A proline on a helix gives this site its most distinctive surface: a rigid, greasy bump with polar and charged neighbors. It belongs to a ComN-like post-transcriptional regulator from Lottiidibacillus patelloidae, the target here, and the binder is a minibinder of 83 residues. The binding changes described below come from a computational model that scores predicted interfaces; the structures are modelled too, and nothing is measured.

Target sequence: MIKGGYMLEQNMAVWKERALPVITSKLEELHMLGYERATVDEIWKVVLKKRKKKTEEPLMHDLINDILRVTPTDYMNWLTTEAITNDDWMSTFEDFKKEN

Starting binder sequence: PSQEELAEMLKLLLLRVMTKVLDKAKEKLGDNPAGVDQIAEGLIALAAKKVAKGYEGDLKEMIAEVEEAIEEKIEKIEEMAAQ

The proline is the target's Pro21. Around it lie Arg18, Val22, Thr24, Ser25, Lys26, Glu28, Glu29 and Met32, and across from these a second stretch runs from Leu59 through Met60, His61, Ile64 and Asn65 to Leu68 and Arg69. The binder covers the site with two helices. On helix 1, Glu8, Lys11 and Leu12 meet Met32, Leu15 lies against Ser25, Lys26 and Glu29, Met18 and Leu22 cover the second stretch, and Asp23 forms a salt bridge with Arg69. On helix 2, Val36, Asp37 and Ala40 sit near His61, Glu41 pairs with Arg18, and Ile44, Ala47 and Ala48 line Pro21. Val51 touches Thr24, and Tyr55, in the loop beyond, reaches Glu28. This starting binder is the first baseline.

The first step makes two replacements near the start of the binder's helix 2, P33H/V36I. Together they are computed to be favorable, and both enter the baseline. Pro33 has only slight contact with the target's Leu59 and His61; His33 packs against Leu59 and hydrogen-bonds to His61. Ile36 stays against His61, as Val36 did. The added polar contact may contribute, but the pair is tested together, so neither replacement can be credited alone.

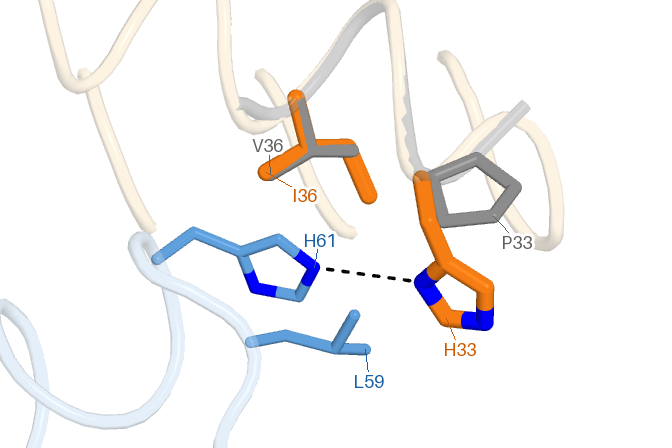
P33H/V36I, with the old side chains in gray, the new ones in orange and the target's Leu59 and His61 in blue. In every panel, a dashed line is a polar contact in that particular model; the discussion ignores those that don't recur across predictions.

The next step is I36T, on the helix 2 face that looks toward the target's His61. It is strongly disfavored by the calculation, and Ile36 stays. Thr36 still touches His61, but the binder's His33 loses its contacts with Leu59 and His61, and Glu41 no longer packs on Met60. Lys26 gains a salt bridge with Asp62, and the Asp31 backbone a hydrogen bond to His61. Threonine offers less greasy surface than isoleucine, yet these mixed changes do not clearly account for so large a drop.

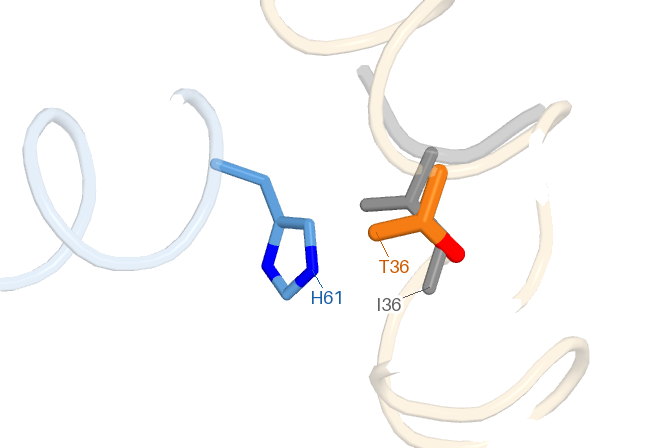
I36T, shown beside the target's His61.

K11Y changes a helix 1 residue lying over the target's Glu28 and Met32. Predicted binding is greatly reduced, so the baseline keeps Lys11. Tyr11 touches the same two residues, while the binder's Tyr55 loses both its packing and its hydrogen bond to Glu28. One plausible reason is charge: lysine is positive beside an acidic residue, and tyrosine is neutral, although no salt bridge is modelled here.

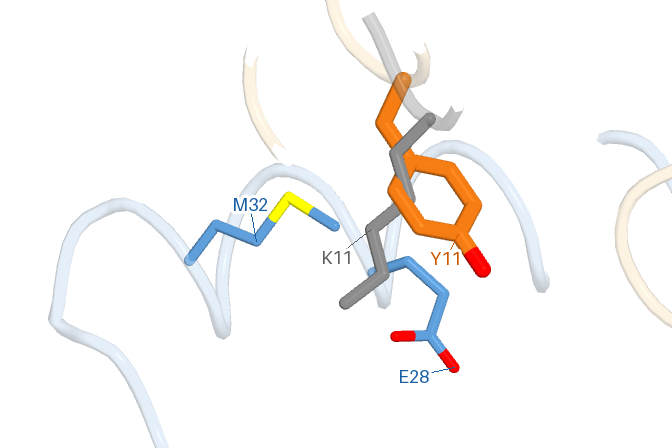
K11Y, shown with the target's Glu28 and Met32.

With A48V, the replacement falls on helix 2, directly against the target's Pro21. It underperforms the baseline in silico by a wide margin and is dropped. Val48 still packs on Pro21, but Val51 loses Thr24, and Tyr55 loses its contacts with Glu28. The likely problem is size: valine is bulkier than alanine, and the space beside the proline may have little room to spare.

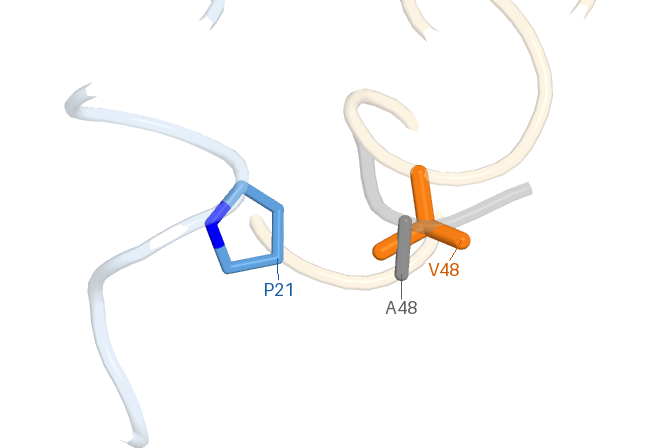
A48V, shown against the target's Pro21.

T19I is a replacement on helix 1, near the target's Leu68. Predicted binding is essentially unchanged, and Thr19 remains in the baseline. Thr19 has only marginal contact with Leu68, whereas Ile19 packs on it. Greasy against greasy is sensible chemistry, but the extra contact brings no computed gain.

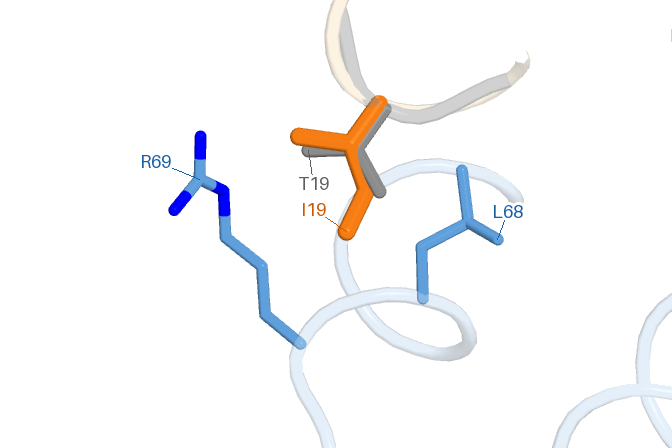
T19I, shown with the target's Leu68 and Arg69.

V51Q alters the part of helix 2 that faces the target's Pro21, Thr24 and Ser25. It outperforms the baseline in silico, so Gln51 is carried forward beside His33 and Ile36. Val51 offers only packing on Thr24. Gln51 keeps that contact, adds packing on Pro21, and hydrogen-bonds to the backbone of Pro21 and to Ser25; Ala47 gives up its contact with Val22. As the only replacement in this step, it can take the credit, and the likely reason is that a polar side chain suits this polar edge better than valine does.

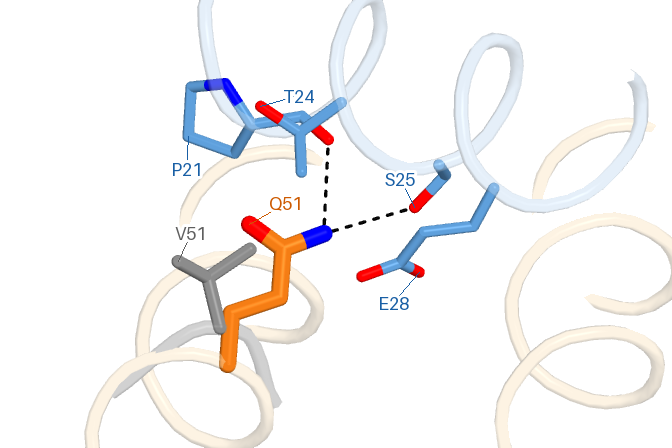
V51Q, shown with the target's Pro21, Thr24, Ser25 and Glu28.

L12P is made in the middle of helix 1, where Leu12 lies on the target's Met32. The calculation disfavors it heavily, and Leu12 is retained. Pro12 still touches Met32, but Glu8 loses that same residue, and Tyr55 loses Glu28. New contacts appear on helix 2, from Ala40 to Ile64 and from Ile44 and Ala47 to Val22. They do not make up for the change; proline generally fits poorly inside a helix, so strain in the binder itself is a reasonable suspect.

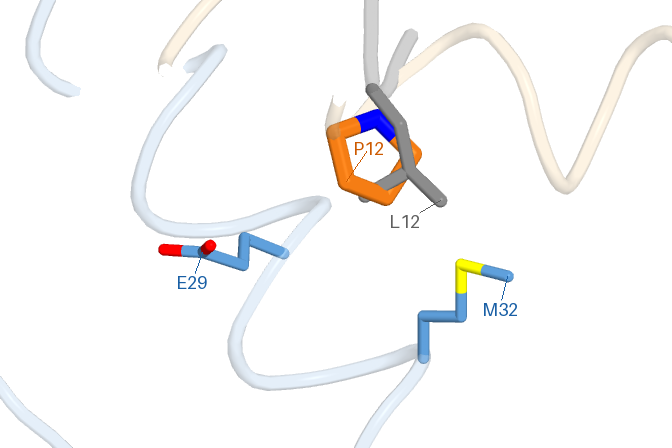
L12P, shown with the target's Glu29 and Met32.

K26I/I36T pairs a replacement toward the end of helix 1 with one on helix 2. The two together leave predicted binding about where it was, and neither is kept. Lys26 hardly meets the target's Asn65, while Ile26 packs on it. Thr36 holds the contact with His61. His33 exchanges its hydrogen bond to His61 for packing, and Asp37 gains a hydrogen bond to that residue. Gains and losses may offset each other, but the pair does not show what either replacement does alone.

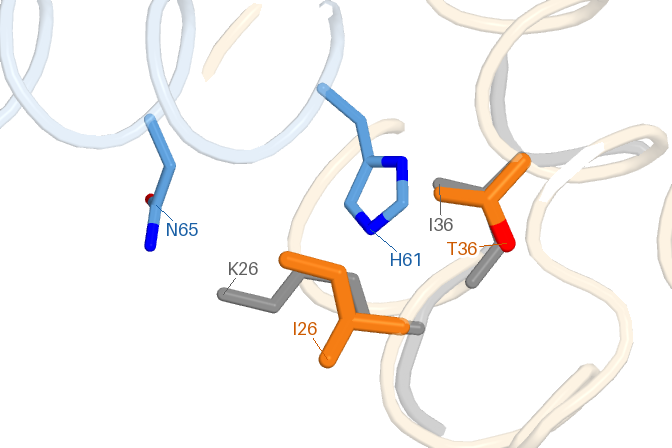
K26I/I36T, shown with the target's His61 and Asn65.

I36T now stands alone on the baseline that contains Gln51. This time it is computed to make no real difference, and Ile36 stays. Thr36 again packs on the target's His61, and His33 again loses Leu59 and His61. Asp37 also gives up its packing on Met60, while Lys26 gains a hydrogen bond to His61 and a salt bridge with Asp62, and the Asp31 backbone hydrogen-bonds to His61. The same replacement was strongly unfavorable before Gln51 was present, so its effect depends on the surrounding design, and the contacts do not show why.

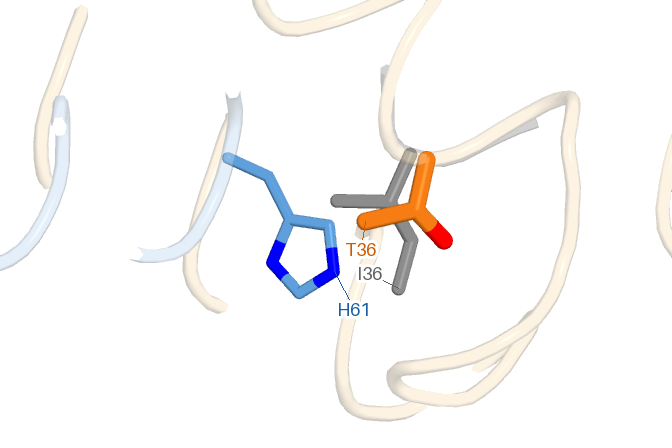
I36T on the baseline with Gln51, shown beside the target's His61.

E8D shortens an acidic side chain near the start of helix 1. The calculation sees no meaningful change, and Glu8 remains. Both Glu8 and Asp8 pack on the target's Met32, and no other contact shifts. The two residues carry the same charge, which fits with the flat result.

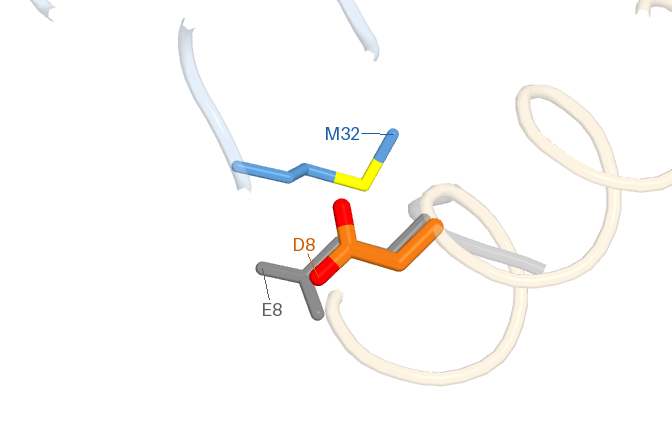
E8D, shown with the target's Met32.

L15W places a large aromatic ring on helix 1, where Leu15 packs among the target's Ser25, Lys26 and Glu29. It is expected to hurt binding badly, and Leu15 stays. Trp15 keeps Glu29, adding a hydrogen bond to it and another to the backbone of Leu68, but Ser25 and Lys26 are lost. Gln51 also loses its hydrogen bond to Ser25. Tryptophan is probably too large for this position, and the new polar contacts do not compensate.

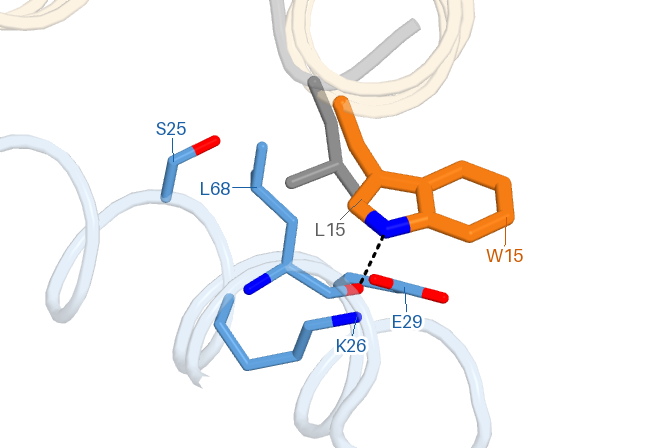
L15W, shown with the target's Ser25, Lys26, Glu29 and Leu68.

K11P/K50Q joins a helix 1 replacement to one on helix 2. The pair is computed to be unfavorable, and both lysines remain. Pro11 keeps the target's Glu28 but loses Met32, while residue 50 has no steady contact before or after. Leu12 gains Glu29 and Leu15 gains Leu68, without rescuing the prediction. Losing a positive charge near Glu28 and putting proline in a helix could both matter, though the pairing leaves the blame unassigned.

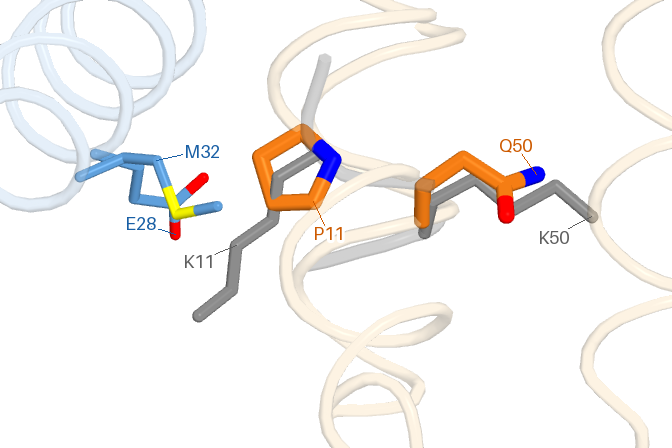
K11P/K50Q, shown with the target's Glu28 and Met32.

H33P/Q51N revisits two helix 2 positions at once, restoring proline at one and shortening the side chain at the other. Predicted binding is unchanged overall, and His33 and Gln51 stay in the baseline. Pro33 has little hold on the target's Leu59 and His61, and Asn51 loses the firm contacts Gln51 makes with Pro21, Thr24 and Ser25. Elsewhere Asp37 gains a hydrogen bond to His61, Ala47 packs on Val22, and Lys50 forms a salt bridge with Glu28. These gains may offset the losses, so the contacts of His33 and Gln51 look useful but replaceable.

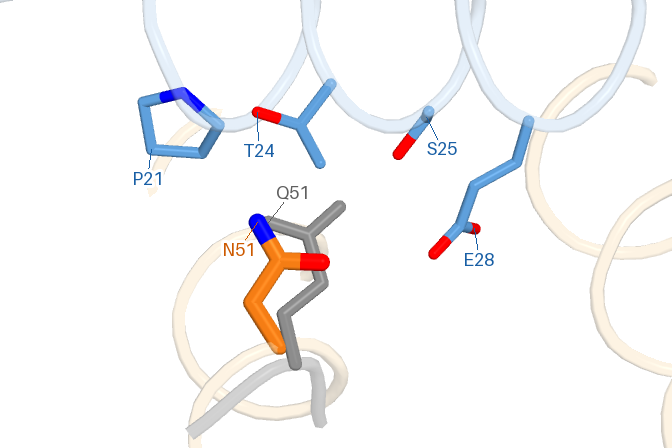
Q51N, from the pair H33P/Q51N, shown with the target's Pro21, Thr24, Ser25 and Glu28.

H33T puts a smaller polar residue at the start of helix 2. It performs on a par with the baseline in silico, and His33 is kept. His33 packs on the target's Leu59 and hydrogen-bonds to His61; Thr33 packs on both, and Asp37 gains a hydrogen bond to His61. That new bond may stand in for the lost one, which would leave the position tolerant.

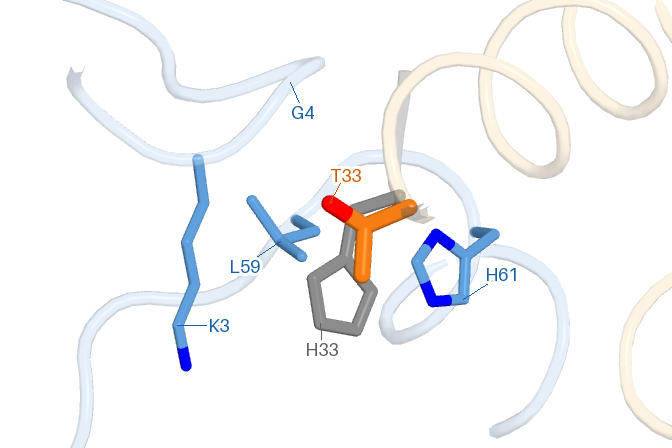
H33T, shown with the target's Lys3, Gly4, Leu59 and His61.

L15R brings a long, positively charged side chain to the middle of helix 1. Predicted binding is reduced, and Leu15 holds its place. Arg15 forms a salt bridge with the target's Glu29 and still packs on it, but it also comes close to Lys26, which has the same charge. Leu15's packing on Ser25 is gone, as is Gln51's hydrogen bond to Ser25. Repulsion from Lys26 and the loss of a greasy side chain probably outweigh the salt bridge.

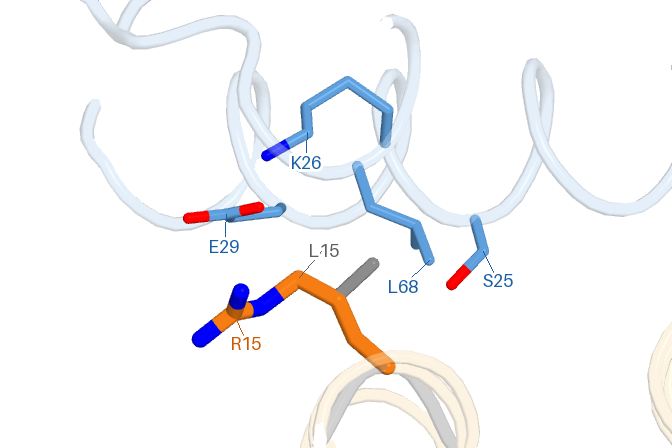
L15R, shown with the target's Ser25, Lys26, Glu29 and Leu68.

Y55E changes the loop residue that reaches the target's Glu28. The computed effect is negligible, and Tyr55 remains. Tyr55 packs on Glu28 and hydrogen-bonds to it; Glu55 makes no steady contact, as might be expected of two acidic side chains. Losing the tyrosine's contacts costs nothing in the prediction, so they seem to add little.

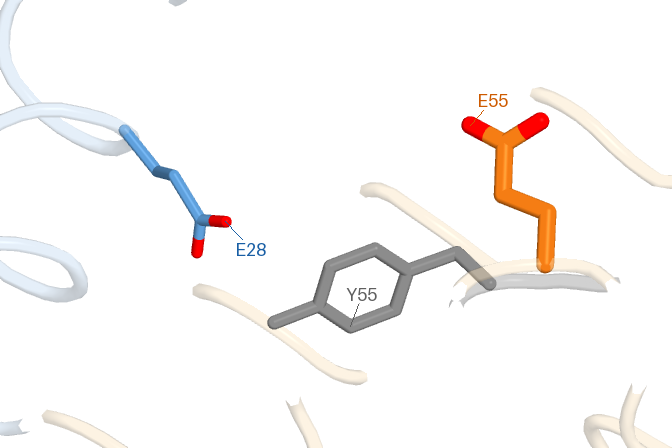
Y55E, shown with the target's Glu28.

A48R returns to the helix 2 position beside the target's Pro21, now with a long, charged side chain. It is disfavored by the calculation, and Ala48 stays. Arg48 still packs on Pro21, and Leu12 gains Glu29, but Tyr55 loses its contacts with Glu28. That loss is harmless in Y55E, so it is unlikely to be the cause here. Size is the better guess, since the larger valine also does poorly at this position.

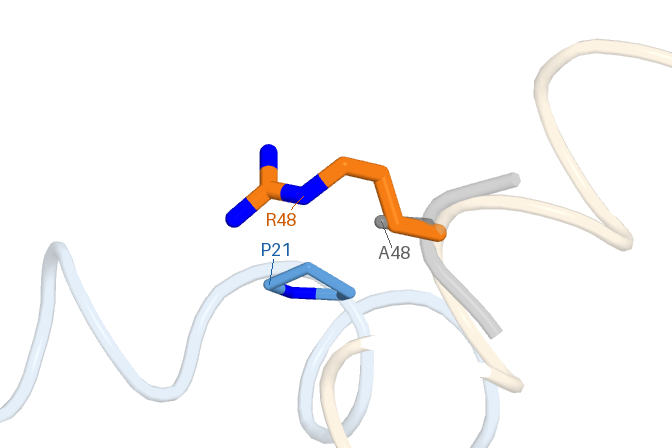
A48R, shown with the target's Pro21.

The overall best design is therefore the baseline with P33H, V36I and V51Q. It is predicted to bind far better than the starting binder, and the model is confident in its interface.

Final binder sequence: PSQEELAEMLKLLLLRVMTKVLDKAKEKLGDNHAGIDQIAEGLIALAAKKQAKGYEGDLKEMIAEVEEAIEEKIEKIEEMAAQ

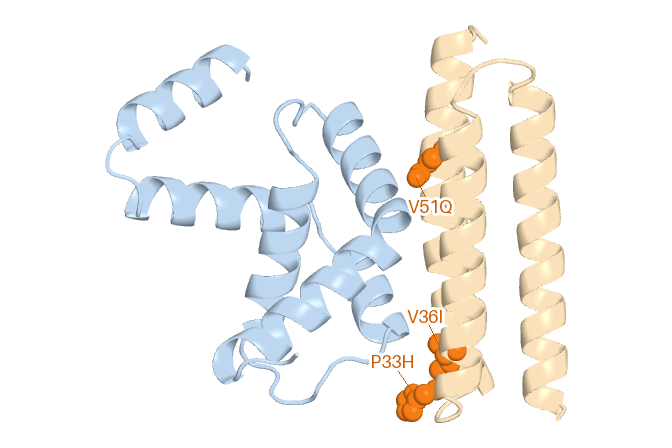
The whole final complex, with the target in pale blue, the binder in pale orange and the side chains that differ from the start as orange spheres.

What this target wants from a binder, as far as the predictions show, is a close, greasy fit along two helices, with polar groups at the edge. On helix 1, they favor leucine at 15, where both tryptophan and arginine do worse, and leucine at 12, where proline does much worse. They also favor lysine at 11, near Glu28: tyrosine is strongly disfavored there, and proline fares poorly in a pair. On helix 2, position 48 calls for something small beside Pro21, since valine and arginine both lose ground.

At position 51, glutamine is favored over valine, with hydrogen bonds to Ser25 and the Pro21 backbone. Its advantage is not absolute, because asparagine paired with proline at 33 comes out level. Positions 33 and 36, which face Leu59 and His61, improve as a pair with histidine and isoleucine, but later replacements there make little difference once Gln51 is present. Positions 8, 19 and 55 tolerate the single changes tried.

The predictions advise against bulk beside Pro21, against proline within helix 1, and against a positive charge near Lys26. They also caution against counting contacts: a new salt bridge or hydrogen bond does not repay a poor fit, and a replacement that fails in one baseline can be neutral in another.